User: A glycine in one helix of my target, an EthD family reductase from Chloroflexota, lies against a tryptophan from my minibinder. How do edits to the binder affect this site?

Target: MSQFMVKFMILFAQPDQQDEFENIYNDFFALVERMPDITRRQVIDILGSPVGETGLFRILEVYFEDRPTMEAALRTKAGQEAGAELRRFKPGTFEMVFADVYEEEGGATADPKQTGS

Starting binder: KKKFNFEKFEDEDFQPLVWLLAVLYLIIENNGGANEEAIRKIREYVEENVDKDFSEDQLEFIREYLSDYLDLSEDEVEAIIDILR

A model of the two together, with the target as the first chain:
């Protein structure tokens, strides 16, 4: 059994001025939360990379039940207000993508006592 | 293999178009193309939510997005551009 969802993601690059970025991000995120029909939201702060420097700083993921629901949400006044806020970010520092999501059954470790075999 | 030039989103004149393009992308993808229903949704969205003060450079960028990235026909692209004018 799998669970189907869709999402948009906004991938933010390492900011030049973190305090300024956070003020803009907080304003943007507050507007995003007003969009209808969001089923799940995740803010992912990137810890780093084992193989060197990473350009990624933060990922915002906003989930919806299906593509028509996501489309309708982005078309609302709340969606337009959130989108207008994106102009405050430094050009070239974010990317927006859409994705289908399939969550496989058993997304957690099946047996927490699997040690000792 | 030439693709749409996404580097223009690093430019302050074009980055503000991201949400508009996101809405256009979803409407067109969800309708299976720029059919009559997609065009109706685009017109409704633009008339209700979008300030139509695009520069000619911005309109050309949107035209390239629709043509080169979304693979729309010339007639389909111009129908959408006419809505944005």
């Amino acid at each position: 059994m799998s669970q189907f969802m869709v999402k948009f993601m906004i991938l933010f690059a390492q900011p030049d001025q973190q305090d300024e970025f956070e003020n803009i991000y907080n304003d943007f995120f507050a507007l995003v939360e007003r969009m209808p029909d969001i089923t799940r939201r995740q803010v992912i702060d990137i810890l780093g990379s084992p193989v060197g420097e990473t350009g990624l700083f933060r990922i915002l993921e906003v989930y919806f039940e299906d593509r028509p629901t996501m489309e309708a949400a982005l078309r609302t006044k709340a969606g337009q207000e959130a989108g207008a806020e994106l102009r405050r970010f430094k050009p070239g520092t974010f990317e927006m993508v859409f994705a289908d999501v399939y969550e496989e059954e058993g997304g957690a470790t099946a047996d927490p006592k699997q040690t000792g075999s | 293999k030439k693709k749409f030039n996404f580097e223009k989103f690093e430019d302050e004149d074009f980055q503000p178009l991201v949400w508009l393009l996101a809405v256009l992308y979803l409407i067109i993808e969800n309708n299976g193309g720029a059919n009559e229903e997609a065009i109706r949704k685009i017109r409704e969205y633009v008339e209700e939510n979008v300030d139509k003060d695009f520069s000619e450079d911005q309109l050309e960028f949107i035209r390239e997005y629709l043509s080169d990235y979304l693979d729309l026909s010339e007639d389909e692209v111009e129908a959408i551009i006419d809505i944005l004018r």

Advisor: Every structure and binding effect described here is computed, not measured. The binder's first helix lies across target helices and strands, with its second helix beside target Arg75.

User: What about K3Y, Y45W and N49Y together? Binder Lys3 has no steady contact. Binder Tyr45 and Asn49 both touch target Arg75 and Gln80, hydrogen-bonding to Gln80 and the Arg75 backbone respectively.

Advisor: The combination is predicted to be beneficial and becomes the current lead. Tyr3 makes no lasting contact, Trp45 rests on target Arg75, and Tyr49 covers target Arg75, Thr76, Lys77 and Gln80. Broader aromatic packing may outweigh the lost hydrogen bonds and binder Glu44's lost salt bridge, though no edit is isolated.

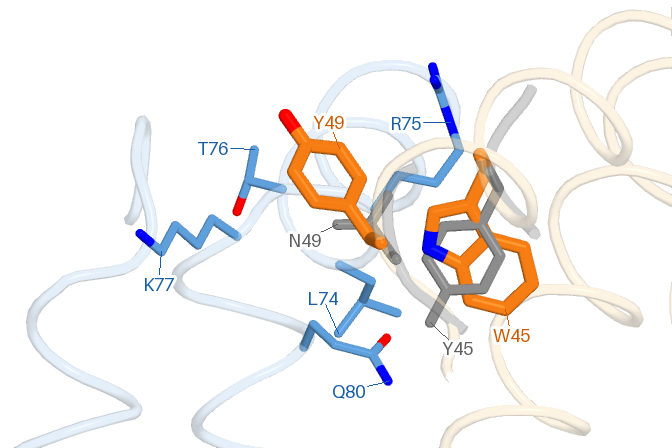
N49Y and Y45W near target Arg75 and Gln80, with old side chains gray, new ones orange and target residues blue. Throughout, dashed lines are the polar contacts of just the one model drawn; the text goes by what most predictions agree on, which may be fewer bonds.

User: And I27V, N30D and D75E? Binder Ile27 touches target Glu71 and Arg75, Asn30 hydrogen-bonds to target Glu71 and the Arg67 backbone, and binder Asp75 has no steady partner.

Advisor: Predicted affinity is lower, so the lead stands. Val27 touches only Glu71, and binder Glu75 gains nothing. Asp30 loses the hydrogen bonds and brings negative charge beside Glu71, a plausible cause.

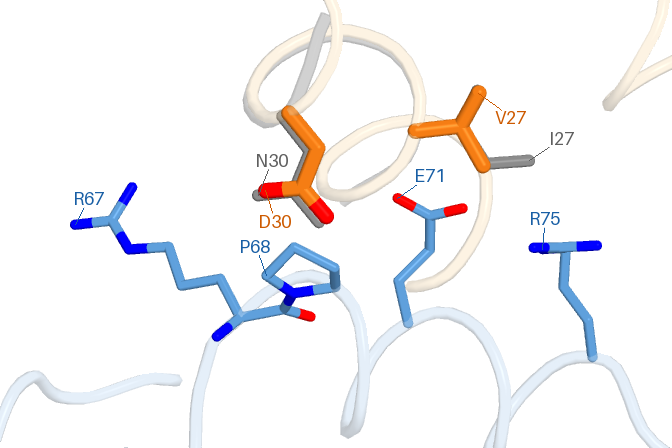
N30D and I27V with target Arg67, Glu71 and Arg75.

User: What of Q15F, W19S and A22W? Binder Gln15 hydrogen-bonds to the target backbone at Leu86, Phe89 and Gly92. Trp19 sits among target Met35, Leu74, Gly79, Gly83, Leu86 and Met96, and Ala22 meets target Met96 and Phe98.

Advisor: They are predicted to be strongly deleterious, and no reliable bound arrangement emerges. Lost hydrogen bonds, an emptied pocket and crowding could all contribute.

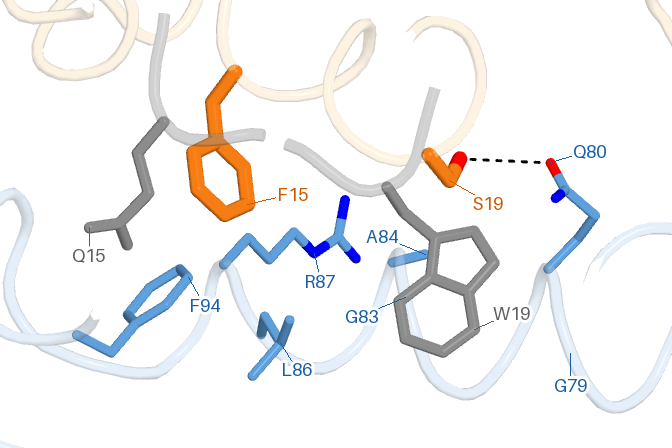
W19S and Q15F near target Gly83, Leu86 and Phe94.

User: Consider E10L, N30E and K41H. Binder Glu10 touches target Gly92, Asn30 bonds to target Arg67 and Glu71, and Lys41 forms a salt bridge with Glu71.

Advisor: Predicted affinity is much lower, and the binder's placement is uncertain. Adding an acid near Glu71 while removing its positive partner may be responsible.

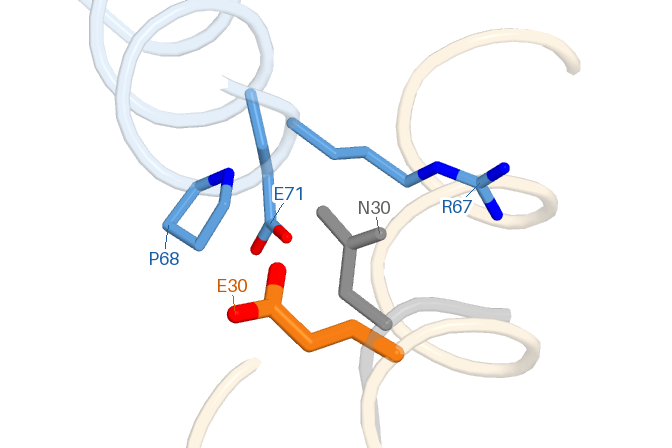
N30E with target Arg67, Pro68 and Glu71.

User: How about F9S and A22F? Binder Phe9 shares a backbone hydrogen bond with target Gly92, and Ala22 faces target Met96 and Phe98.

Advisor: This pair is predicted to be deleterious. Ser9 loses that bond. Phe22 additionally reaches target Phe8, Met70 and Leu74, but binder Trp19 loses its hydrogen bond to Leu74 and binder Val23 loses its packing. The ring may be displacing its neighbors.

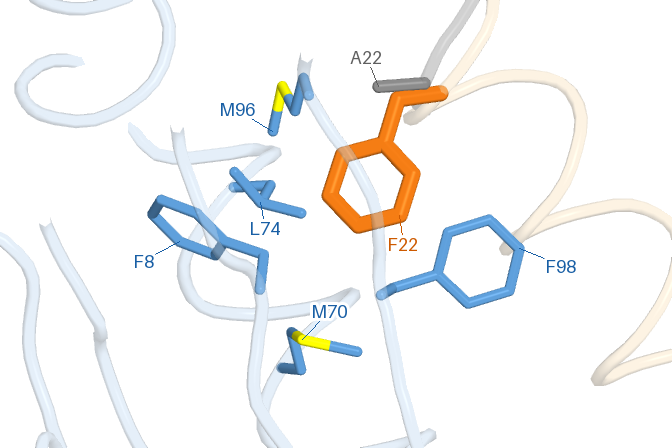
A22F among target Phe8, Met70, Leu74, Met96 and Phe98.

User: What does I27V do alone? Binder Ile27 lies against target Glu71 and Arg75.

Advisor: It is predicted to be beneficial, making this design the current lead. Val27 keeps only Glu71. A smaller residue may fit more comfortably, though the contacts show no obvious gain.

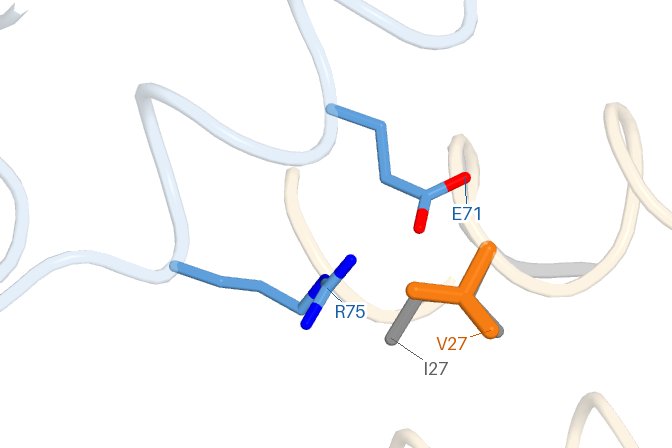
I27V beside target Glu71 and Arg75.

User: And K1R with D11T? Binder Lys1 has no steady contact, and Asp11 only grazes target Pro91.

Advisor: Predicted affinity is higher, and both edits join the current lead. Arg1 finds no partner, Thr11 still brushes Pro91, and binder Phe9 loses its backbone bond. The contacts don't explain the gain.

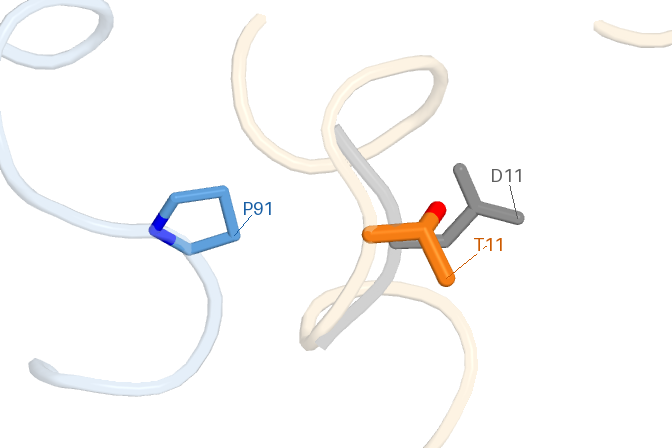
D11T near target Pro91.

User: What about E10R and W19F? Binder Glu10 touches target Gly92, while Trp19 fills its pocket and hydrogen-bonds to the target backbone at Leu74 and Gly79.

Advisor: Predicted affinity falls sharply. Arg10 gains hydrogen bonds to Gly92, but Phe19 no longer reaches target Met35 or bonds to the backbone. Phenylalanine is smaller and lacks tryptophan's ring NH, making it the likelier cause.

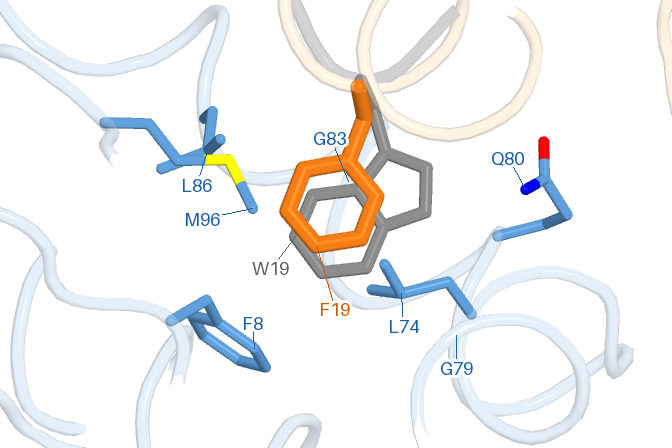
W19F among target Leu74, Gly79, Gly83, Leu86 and Met96.

User: How does Q15R fare? Binder Gln15 bonds to the backbone of target Phe89 and Gly92 and packs against Pro91 and Phe94.

Advisor: By itself it is predicted to be strongly deleterious. Arg15 bonds to the backbone of target Arg87 and Phe89, losing Gly92. Glutamine's shorter, neutral amide probably matches this loop better.

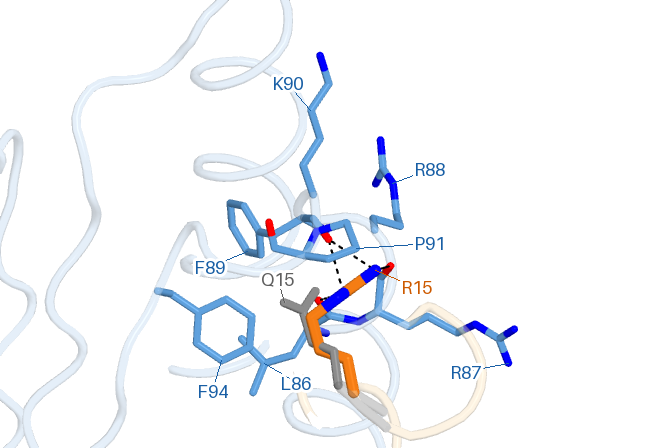
Q15R with target Arg87, Phe89, Pro91 and Phe94.

User: And A22V? Binder Ala22 rests on target Met96 and Phe98.

Advisor: Predicted affinity is far lower. Val22 keeps the same partners, while binder Val18 loses target Leu86. Extra bulk may disturb a close fit, and valine also suits helices less well than alanine.

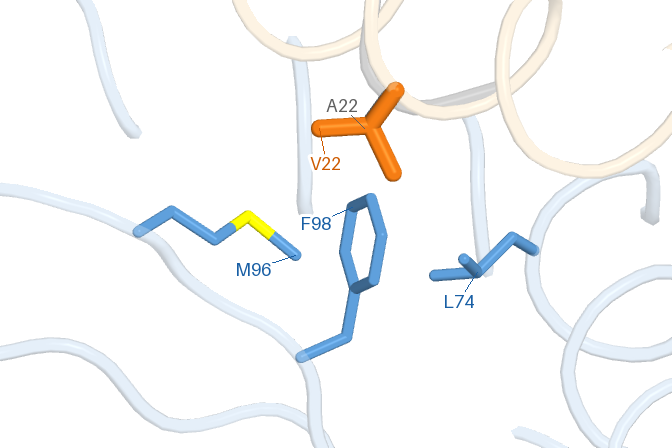
A22V with target Leu74, Met96 and Phe98.

User: Suppose E10Y accompanies A22V. Binder Glu10 touches target Gly92, and Ala22 those same strand residues.

Advisor: That too is predicted to be strongly deleterious. Tyr10 gains a backbone bond to Gly92 and touches target Glu95, while Val22 still meets Met96 and Phe98. Those gains apparently cannot offset valine.

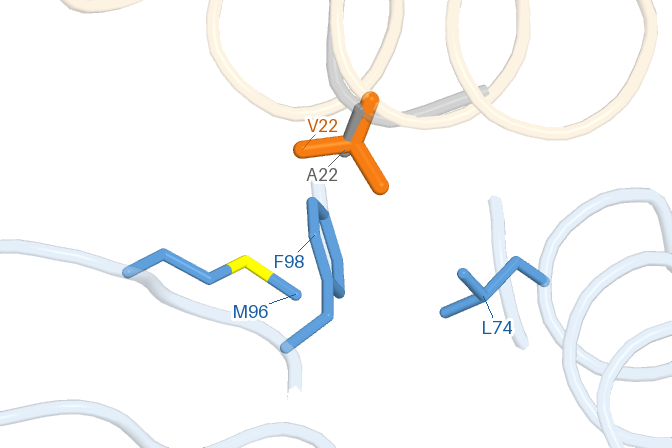
A22V, in the design carrying E10Y, near target Met96 and Phe98.

User: What about N30D alone? Binder Asn30 bonds to target Glu71 and the Arg67 backbone.

Advisor: Predicted affinity is much lower. Asp30 touches both residues but hydrogen-bonds to neither. The shape hardly changes, so losing the amide donor and placing like charges together probably explain it.

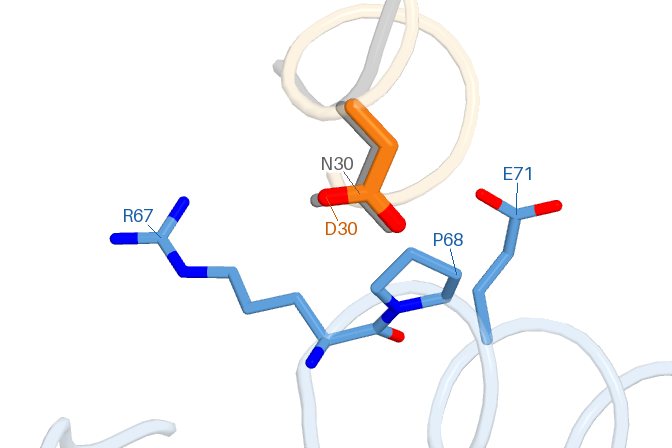
N30D beside target Arg67 and Glu71.

User: And F9Y with L26K? Binder Phe9 has no steady contact now, and Leu26 packs against target Met70, Glu71 and Phe98.

Advisor: They are predicted to be highly deleterious, with no dependable model of the complex. A long, charged lysine may fit poorly between Met70 and Phe98, though its effect isn't isolated.

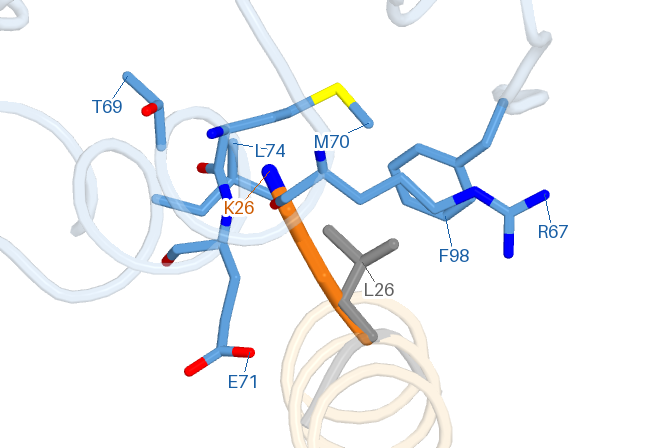
L26K laid onto the lead's pose, near target Met70, Glu71 and Phe98.

User: Consider N30W and W45M. Binder Asn30 bonds to target Arg67 and Glu71, and Trp45 touches target Arg75 and Gln80.

Advisor: Predicted affinity drops steeply. Met45 keeps those partners, while Trp30 lies against target Arg67 and Met70 without hydrogen bonds. Binder Trp19 also loses its bond to target Leu74, suggesting that the helix shifts.

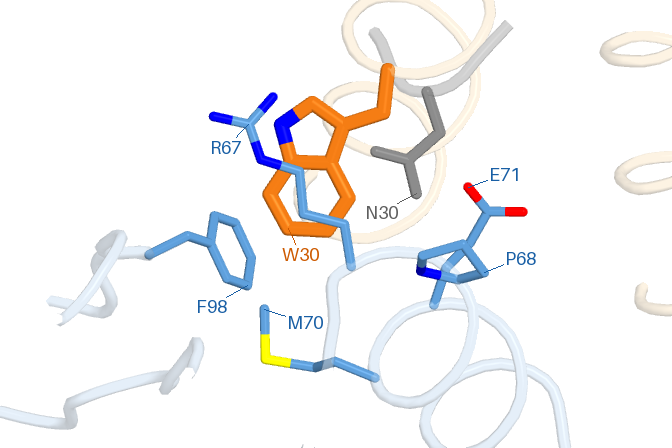
N30W with target Arg67, Met70 and Glu71.

User: What of F9M and L26N? Binder Phe9 lacks a steady contact, and Leu26 meets target Met70, Glu71 and Phe98.

Advisor: The pair is predicted to be beneficial and gives the current lead. Met9 has no lasting partner, while Asn26 trades target Met70 for Leu74. A compact, neutral amide may suit this partly polar spot, but either edit could be responsible.

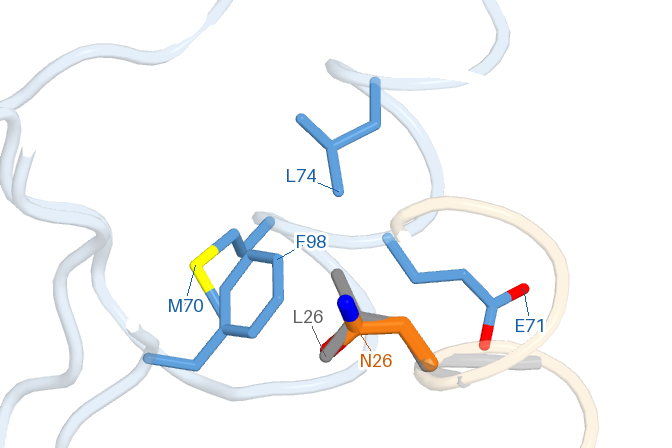
L26N among target Met70, Glu71, Leu74 and Phe98.

User: And W19H with Y49S? Binder Trp19 occupies the pocket by target Gly79 and Gly83, and Tyr49 covers target Arg75 through Lys77, plus Gln80.

Advisor: Predicted affinity is far lower, and the binder has no convincing placement. Shrinking both aromatic residues probably removes too much packing.

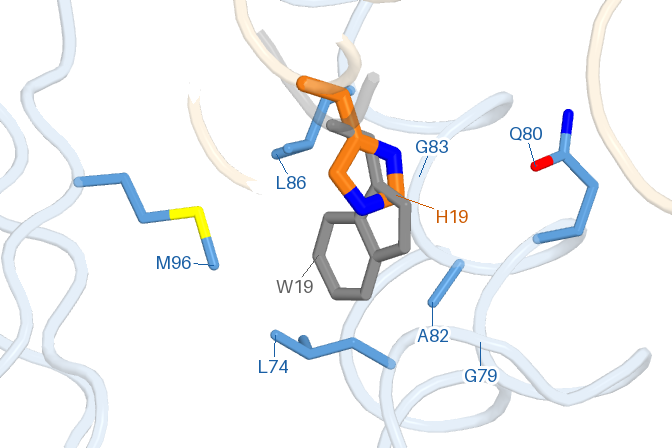
W19H laid onto the lead's pose, near target Leu74, Gly79 and Gly83.

User: How about V23T and V27L? Binder Val23 touches target Leu74 and Arg75, and Val27 touches target Glu71.

Advisor: These are predicted to be strongly deleterious. Thr23 loses Leu74, Leu27 reaches Arg75, and binder Lys41 loses its salt bridge to Glu71. Added polarity at 23 or added bulk at 27 could be the reason.

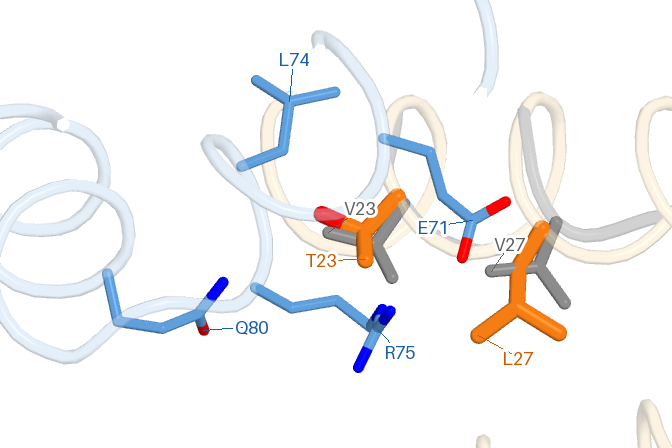
V23T and V27L with target Glu71, Leu74 and Arg75.

User: What about Q15L, N26P and Y49I? Binder Gln15 bonds to the backbone of target Phe89 and Gly92, Asn26 touches target Glu71, Leu74 and Phe98, and Tyr49 lies along target Arg75 to Lys77.

Advisor: Predicted affinity is much lower, and the bound structure is unresolved. Leucine cannot replace the amide's hydrogen bonds, proline tends to break helices, and isoleucine offers less surface, so each may contribute.

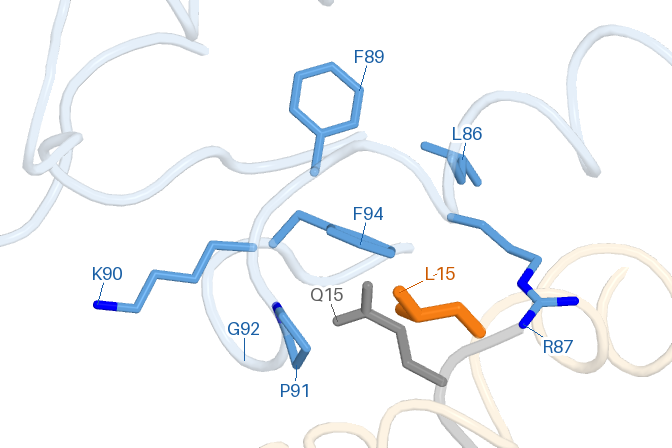
Q15L near target Phe89, Pro91, Gly92 and Phe94.

User: Which design is best overall, and what does this target want?

Advisor: The best carries K1R, K3Y, F9M, D11T, L26N, I27V, Y45W and N49Y. Its predicted affinity is much higher than the starting binder's, and its interface is modelled with confidence.

Final binder: RKYFNFEKMETEDFQPLVWLLAVLYNVIENNGGANEEAIRKIREWVEEYVDKDFSEDQLEFIREYLSDYLDLSEDEVEAIIDILR

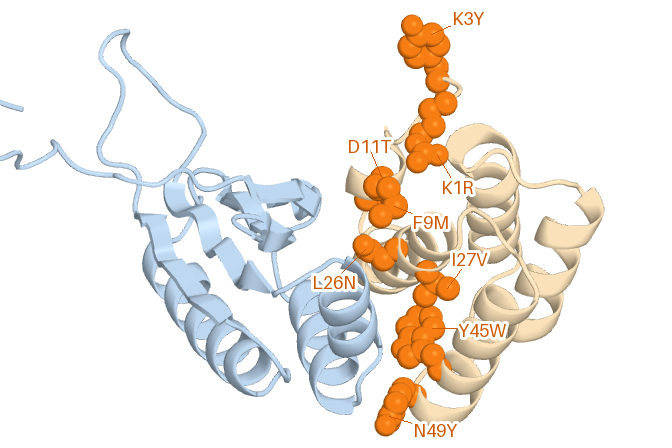
The final complex, with the target pale blue, the binder pale orange and changed side chains as orange spheres.

The predictions favor a binder helix anchored by Trp19, which fills the space beside target Gly79 and Gly83 and hydrogen-bonds to the backbone. They favor neutral amides on either side: Gln15 for the target loop at Phe89 and Gly92, and Asn30 for target Arg67 and Glu71.

Between these, compact binder residues do best: Ala22 against target Met96 and Phe98, and Val27 by target Glu71. With less certainty, because their edits come in groups, the predictions also favor binder Val23, Asn26, Lys41 paired with Glu71, and the aromatic Trp45 and Tyr49 over target Arg75.

They argue against an acid at binder position 30, arginine at 15, extra bulk at 22 and smaller residues at 19.